The target was ribosome-binding factor A from Methanomethylovorans.

Target sequence: MSTLSPLYDEKLQQIKAILLETFAGEDVRIIRIDLDKRGYSHNSTEIAIGILSRSQGDRKKLIDSMEKIGKINFPYTMDLIDLSRVSESLRAQLLEDGEVWKDWK

Starting nanobody, numbered sequentially along the chain: EVQLLESGGGEVQPGGSLRLSCAASGFTFSDFAMSWYRQAPGKQREWVSVIFGGGETYYAESVKGRFTISRDNAKNTLYLQMSSLRAEDTAVYYCAKHNLPDEVNHVYWGQGTLVTVKP

Predicted complex (target, then binder):
Amino acid sequence: MSTLSPLYDEKLQQIKAILLETFAGEDVRIIRIDLDKRGYSHNSTEIAIGILSRSQGDRKKLIDSMEKIGKINFPYTMDLIDLSRVSESLRAQLLEDGEVWKDWK
Amino acid sequence: EVQLLESGGGEVQPGGSLRLSCAASGFTFSDFAMSWYRQAPGKQREWVSVIFGGGETYYAESVKGRFTISRDNAKNTLYLQMSSLRAEDTAVYYCAKHNLPDEVNHVYWGQGTLVTVKP
């Protein structure tokens, strides 16, 4: 486990707050993806969060989130992933040991 | 290696049109969401539009109704048709590839192509 800077933690909590507000009242899971368990390269991504709906996700809310998060001034690369639209195999991999930020209703 | 090469920028009068192109290589183009971003002098880079692998599109409010994003998966090419151009559209426009097929953030960037809308 790497030591996280206070700035990293501060910005992560801002991102979390935006996502919790944007998806308030939605029946979705929001998961911080464990980068050590991801099957993707670490060379370009420092924060990864997934949104999982019971059906196809609301892309409008995902885009709204992206725009709000884009206004935060931070030096980290970030992936925001619609887990409802990825393959079942990739979904299972990305969900392994992830930190649940919001669970099903 | 992912490569993105924008072209089609230039000078145009207000109300004019331009079509930007982005030649993509080094990845399975049709699998990924692709975006345009722009950066005006002295400002932060801002998102303009996205097109997902299945063809669904979204636009920033400032360009909605004036810009059209499209893709040709057979040619590995992303397009931005710009019309009703205004002075505030002056910027370097960047093609961007998203990291995962159905995600909406970060991004490999192209080199950019300059669009200048004369005052």

Nothing was assayed, so all structures and effects on binding are a model's predictions.

## Variant 1: F52L

The binder's Phe52, in CDR2, rested against target Arg59. With leucine there, the variant underperformed the starting sequence by a wide margin in silico. The model could not place it reliably, which suggested that a branched side chain was a poor substitute for a flat ring beside the arginine.

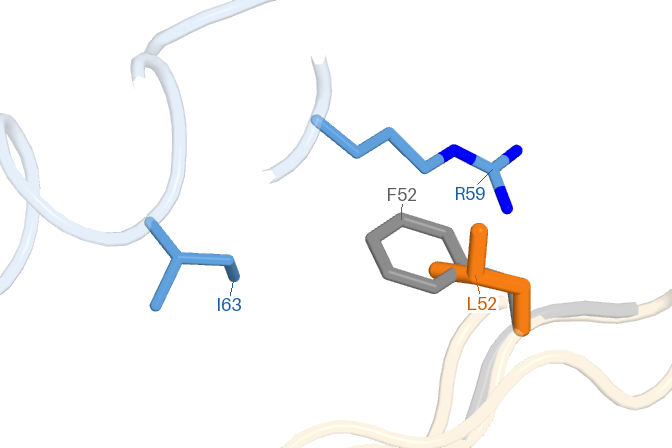
F52L laid onto the parent's pose, with the old side chain gray, the new one orange and target Arg59 and Ile63 blue. Here and below, any dashes link polar atoms that lie close in one sampled model; the text goes by what most predictions agree on, which may be fewer bonds.

## Variant 2: Y58S

Serine replaced Tyr58, a CDR2 residue that lay against target Arg59 and Ile63. This variant greatly underperformed the parent sequence in silico. No dependable complex emerged, probably because serine was too small to cover the same surface.

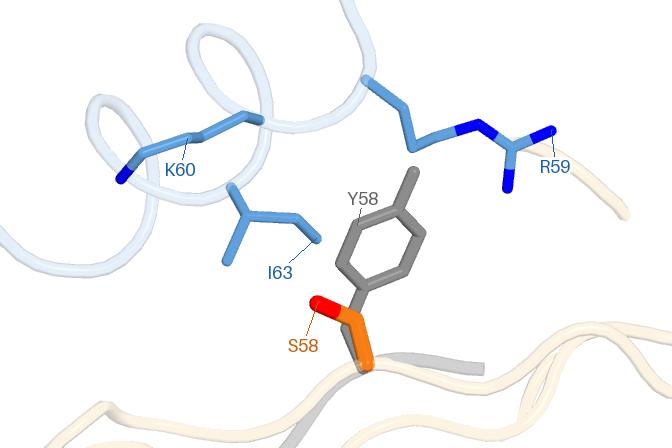
Y58S beside target Arg59, Lys60 and Ile63.

## Variant 3: N105M

In CDR3, Asn105 touched target Met78, Asp79 and Leu80 and was changed to methionine. The variant outperformed the parent in silico and became the new parent sequence.

Met105 kept the contacts with Met78 and Leu80 on the target's strand and reached Met66 and Ile69 on its helix. A flexible, nonpolar side chain likely suited this hydrophobic patch better than an amide. Elsewhere, binder Glu56 and Tyr58 gained hydrogen bonds to the backbone of target Arg59, and binder His106 gained one to target Asp79.

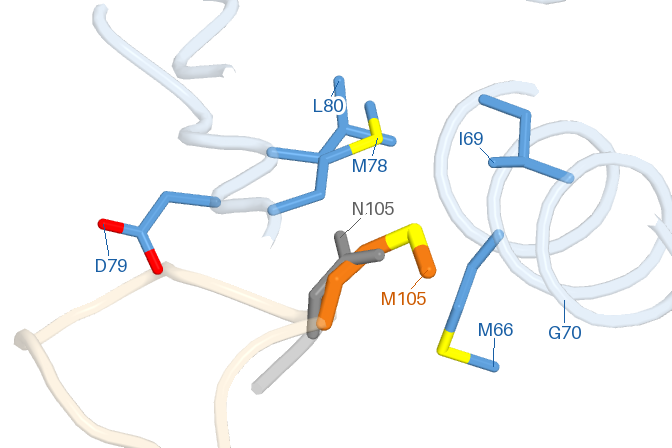
N105M among target Met66, Ile69, Met78, Asp79 and Leu80.

## Variant 4: Y58I

Binder Tyr58, now touching target Arg59, Lys60 and Ile63 and hydrogen-bonded to the Arg59 backbone, was changed to isoleucine. In silico, the result underperformed the parent sequence. Ile58 still met Arg59 and Ile63 but lost Lys60 and the hydrogen bond. Binder Phe52 also lost Ile63, and Glu56 its bond to the Arg59 backbone, so the shorter side chain may have loosened CDR2's fit.

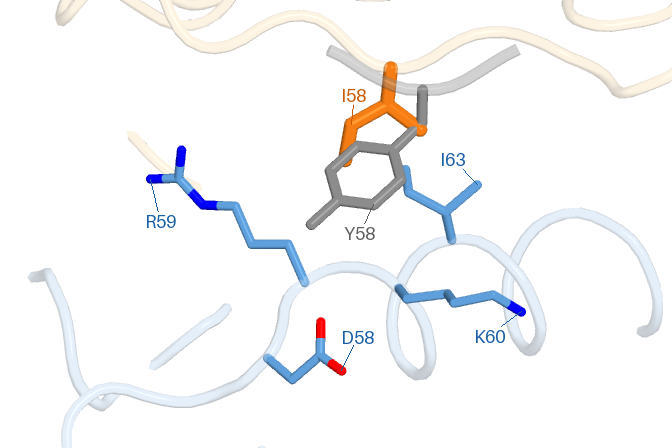
Y58I with target Asp58, Arg59, Lys60 and Ile63.

## Variant 5: M105D

Aspartate took the place of binder Met105, which sat among target Met66, Ile69, Met78 and Leu80. The variant underperformed heavily in silico. Its binding mode was uncertain, but the cost of burying a charge among nonpolar side chains was a likely cause.

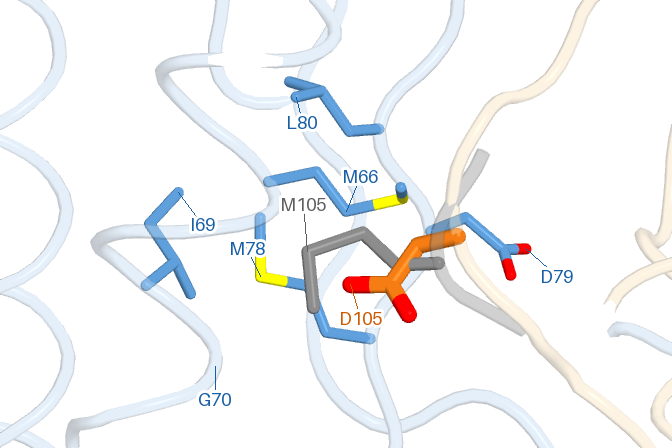
M105D among target Met66, Ile69, Met78 and Leu80.

## Variant 6: F52V

Binder Phe52, in contact with target Arg59 and Ile63, became valine. In silico, this variant underperformed the parent sequence severely. It had no reliable placement, and valine was plausibly too short to span the two target residues.

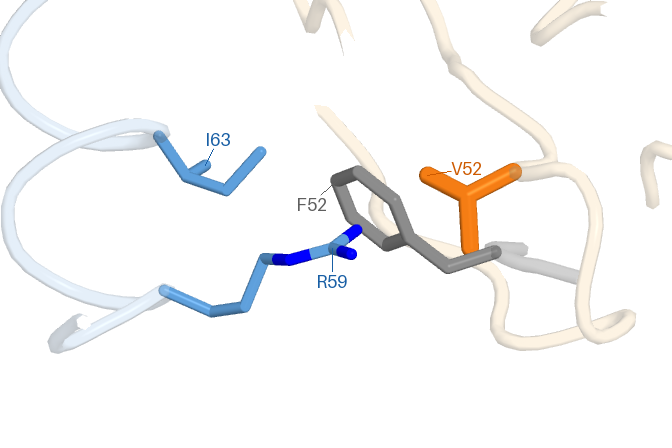
F52V next to target Arg59 and Ile63.

## Variant 7: V104K

Lysine was substituted for CDR3's Val104, which nestled against target Leu62, Met66 and Leu80 and shared a backbone hydrogen bond with Leu80. The variant fell far below the parent in silico, with no convincing complex. A long, charged side chain probably could not fit this hydrophobic site without disturbing the backbone pairing.

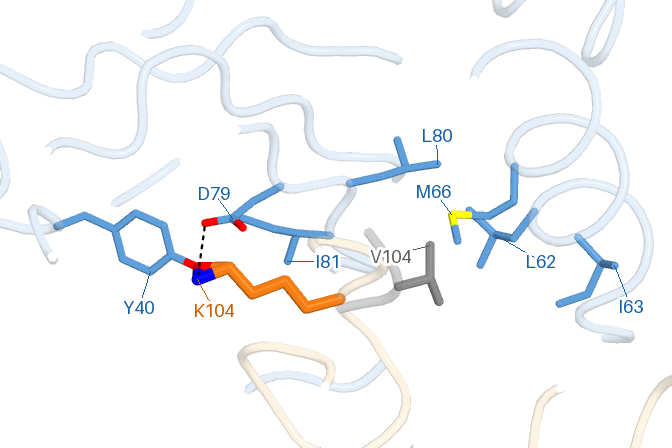
V104K with surrounding target residues, including Leu62, Met66 and Leu80.

## Variant 8: Y58M

Methionine replaced binder Tyr58, whose contacts were target Arg59, Lys60 and Ile63. The change underperformed by a large margin in silico. The model settled on no clear arrangement, suggesting that hydrophobicity without a rigid ring was insufficient here.

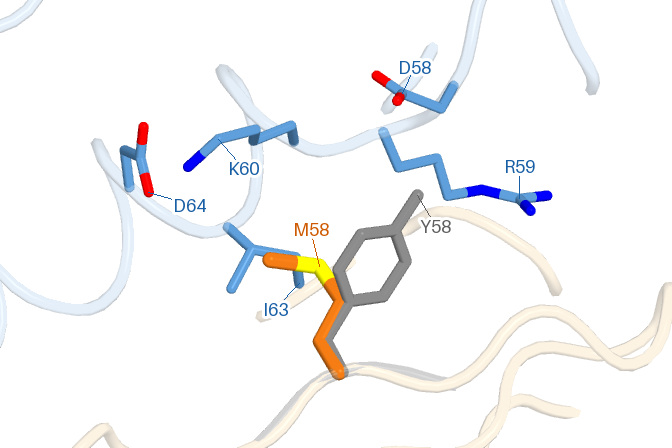
Y58M laid onto the parent's pose, near target Arg59, Lys60 and Ile63.

## Variant 9: F52W

Binder Phe52, lying against target Arg59 and Ile63, was changed to tryptophan. The variant roughly matched the parent sequence in silico, and phenylalanine was kept. Trp52 touched the same two residues, so an aromatic face seemed to matter more than extra ring size.

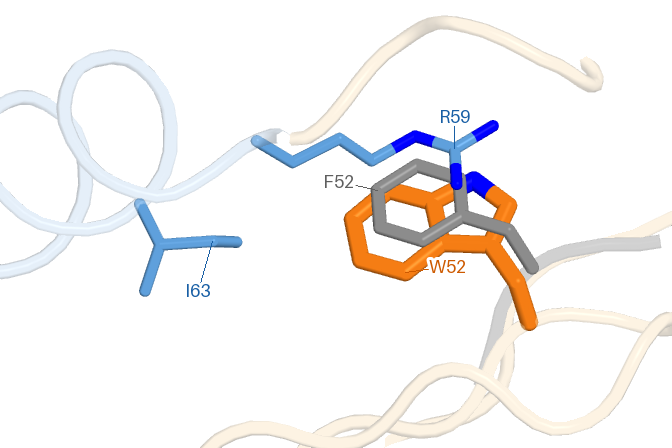
F52W beside target Arg59 and Ile63.

## Variant 10: Y58F

This change removed the hydroxyl from binder Tyr58, which contacted target Arg59, Lys60 and Ile63 and bonded to the Arg59 backbone. In silico, variant and parent were about level, and tyrosine stayed. Phe58 retained all three packing partners, although neither it nor binder Glu56 bonded to the Arg59 backbone. The ring therefore appeared more important than those hydrogen bonds.

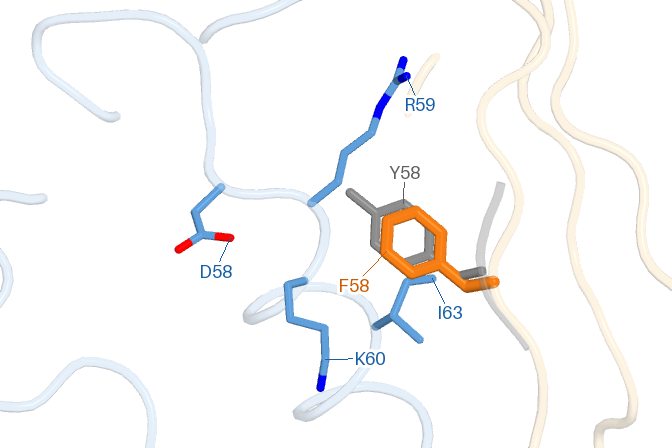
Y58F near target Asp58, Arg59, Lys60 and Ile63.

## Variant 11: F52R

Arginine replaced binder Phe52 at its contact with target Arg59 and Ile63. The variant underperformed sharply in silico and could not be positioned with confidence. Losing the ring and bringing a positive charge toward Arg59 may both have contributed.

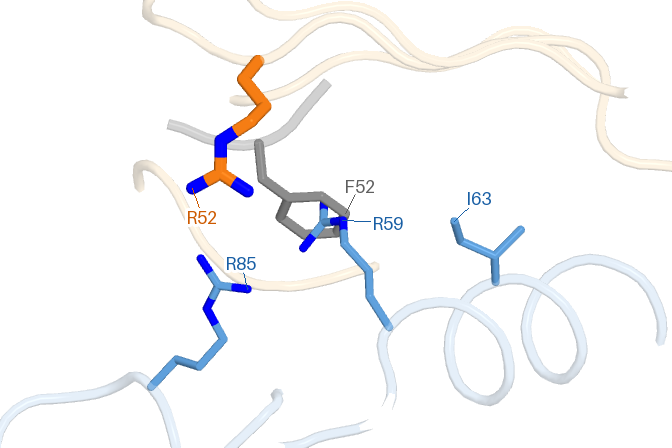
F52R with target Arg59, Ile63 and Arg85.

## Variant 12: Y58R

Binder Tyr58, set against target Arg59, Lys60 and Ile63, was changed to arginine. Compared with the parent sequence, it greatly underperformed in silico. Arg58 touched only Ile63, and binder Glu56 lost its bond to the Arg59 backbone, though binder Tyr108 picked up target Asn43. Repulsion from Arg59 and Lys60 probably compounded the loss of the ring.

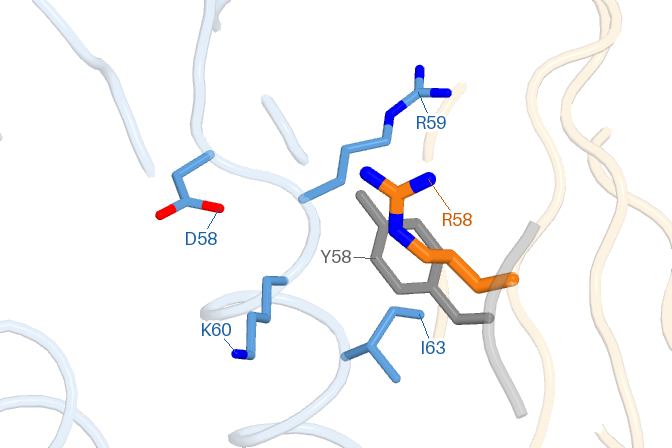
Y58R alongside target Asp58, Arg59, Lys60 and Ile63.

## Variant 13: V50G

Val50 in CDR2 only grazed target Ile63 and was reduced to glycine. The variant underperformed drastically in silico, leaving no trustworthy complex. So slight a contact did not explain this, though valine may have supported neighbouring binder residues or restrained the backbone.

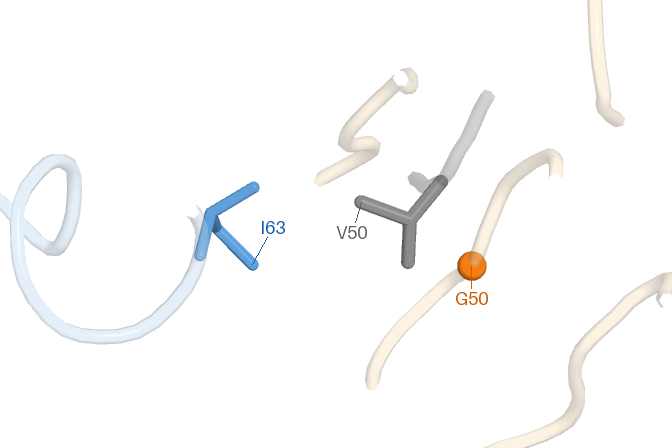
V50G near target Ile63.

## Variant 14: E103S

Serine replaced CDR3's Glu103, which touched target Asp79 and Ile81 and held its negative charge near that of Asp79. In silico, the variant outperformed the parent sequence and was carried forward.

Ser103 hydrogen-bonded to Asp79 and still touched Ile81. The backbones of binder Met105 and His106 also bonded to Asp79, replacing His106's earlier bond, and His106 reached target Thr77. Exchanging charge repulsion for a compact hydrogen-bond donor likely let the loop settle against the strand.

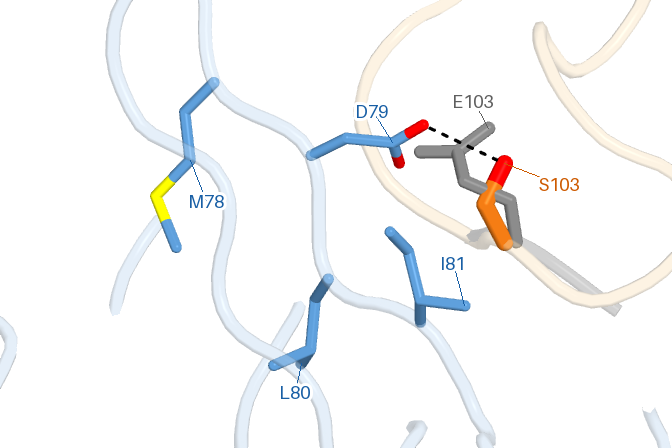
E103S beside target Met78, Asp79, Leu80 and Ile81.

## Variant 15: G54D

Gly54 in CDR2, which had no consistent contact with the target, became aspartate. This change outperformed the parent in silico and was kept. Asp54 formed a salt bridge with target Arg59, the probable source of the gain. Binder Asn99 gained a hydrogen bond to target Asp79, and binder Tyr108 a contact with target His42. Meanwhile, binder Glu56 lost its packing against Arg59, and Tyr58 its bond to that residue's backbone.

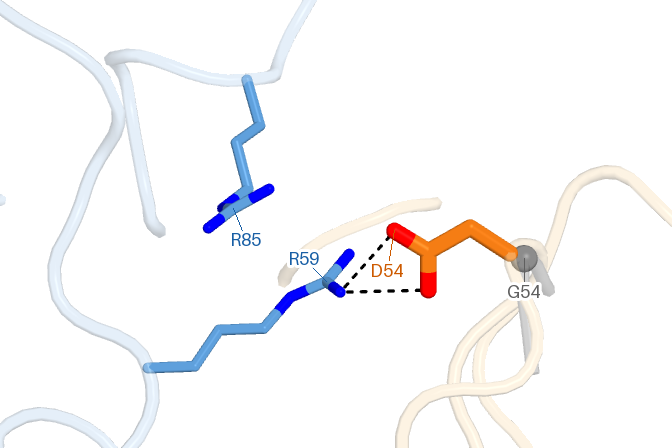
G54D with target Arg59 and Arg85.

## Variant 16: S103N

Binder Ser103, bonded to target Asp79 and touching Ile81, was changed to asparagine. The variant underperformed the parent sequence in silico, so serine remained. Asn103 kept both interactions and, along with binder Met105, gained packing against Asp79. However, binder Asn99 lost its bond to Asp79, and binder Leu100 and His106 lost target Leu35 and Thr77, respectively. The larger side chain may have nudged CDR3 out of position.

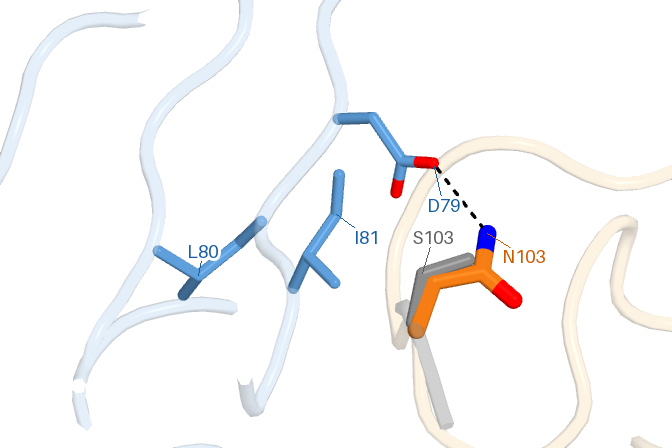
S103N next to target Asp79, Leu80 and Ile81.

## Final sequence

The best design carried G54D/E103S/N105M. It far outperformed the starting sequence in silico, and its interface was predicted with confidence.

Final sequence: EVQLLESGGGEVQPGGSLRLSCAASGFTFSDFAMSWYRQAPGKQREWVSVIFGDGETYYAESVKGRFTISRDNAKNTLYLQMSSLRAEDTAVYYCAKHNLPDSVMHVYWGQGTLVTVKP

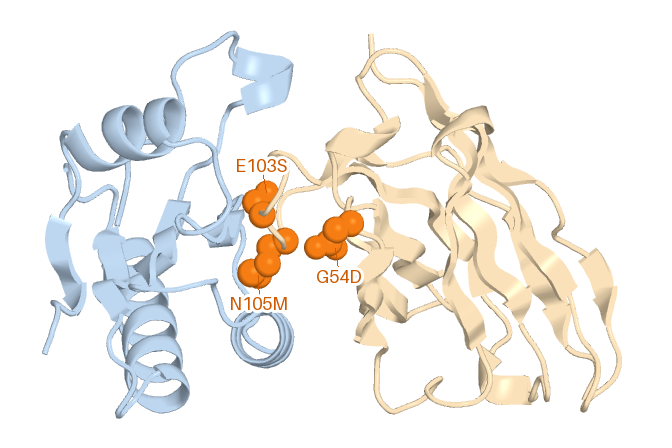
The final complex, with the target pale blue, the binder pale orange and the G54D/E103S/N105M side chains as orange spheres.

## What the target favored

In CDR3, the predictions favored backbone pairing with the target's strand, through binder Asp102, Val104 and His106. Nonpolar Val104 and Met105 filled the hydrophobic patch between that strand and the adjacent helix. At binder position 103, facing target Asp79, a small, neutral hydrogen-bond donor did best.

Around target Arg59 and Ile63, the predictions favored aromatic rings in CDR2: phenylalanine or tryptophan at 52, and tyrosine or phenylalanine at 58. Acidic binder residues Asp54, Glu56 and Asp102 formed salt bridges with Arg59, though only position 54 was varied. Framework Trp47, also never varied, covered target Ile63, Met66 and Glu67.

The predictions argued against non-aromatic residues at binder positions 52 and 58, glycine at 50, a charge buried at 104 or 105, and an acidic or bulkier side chain in place of Ser103.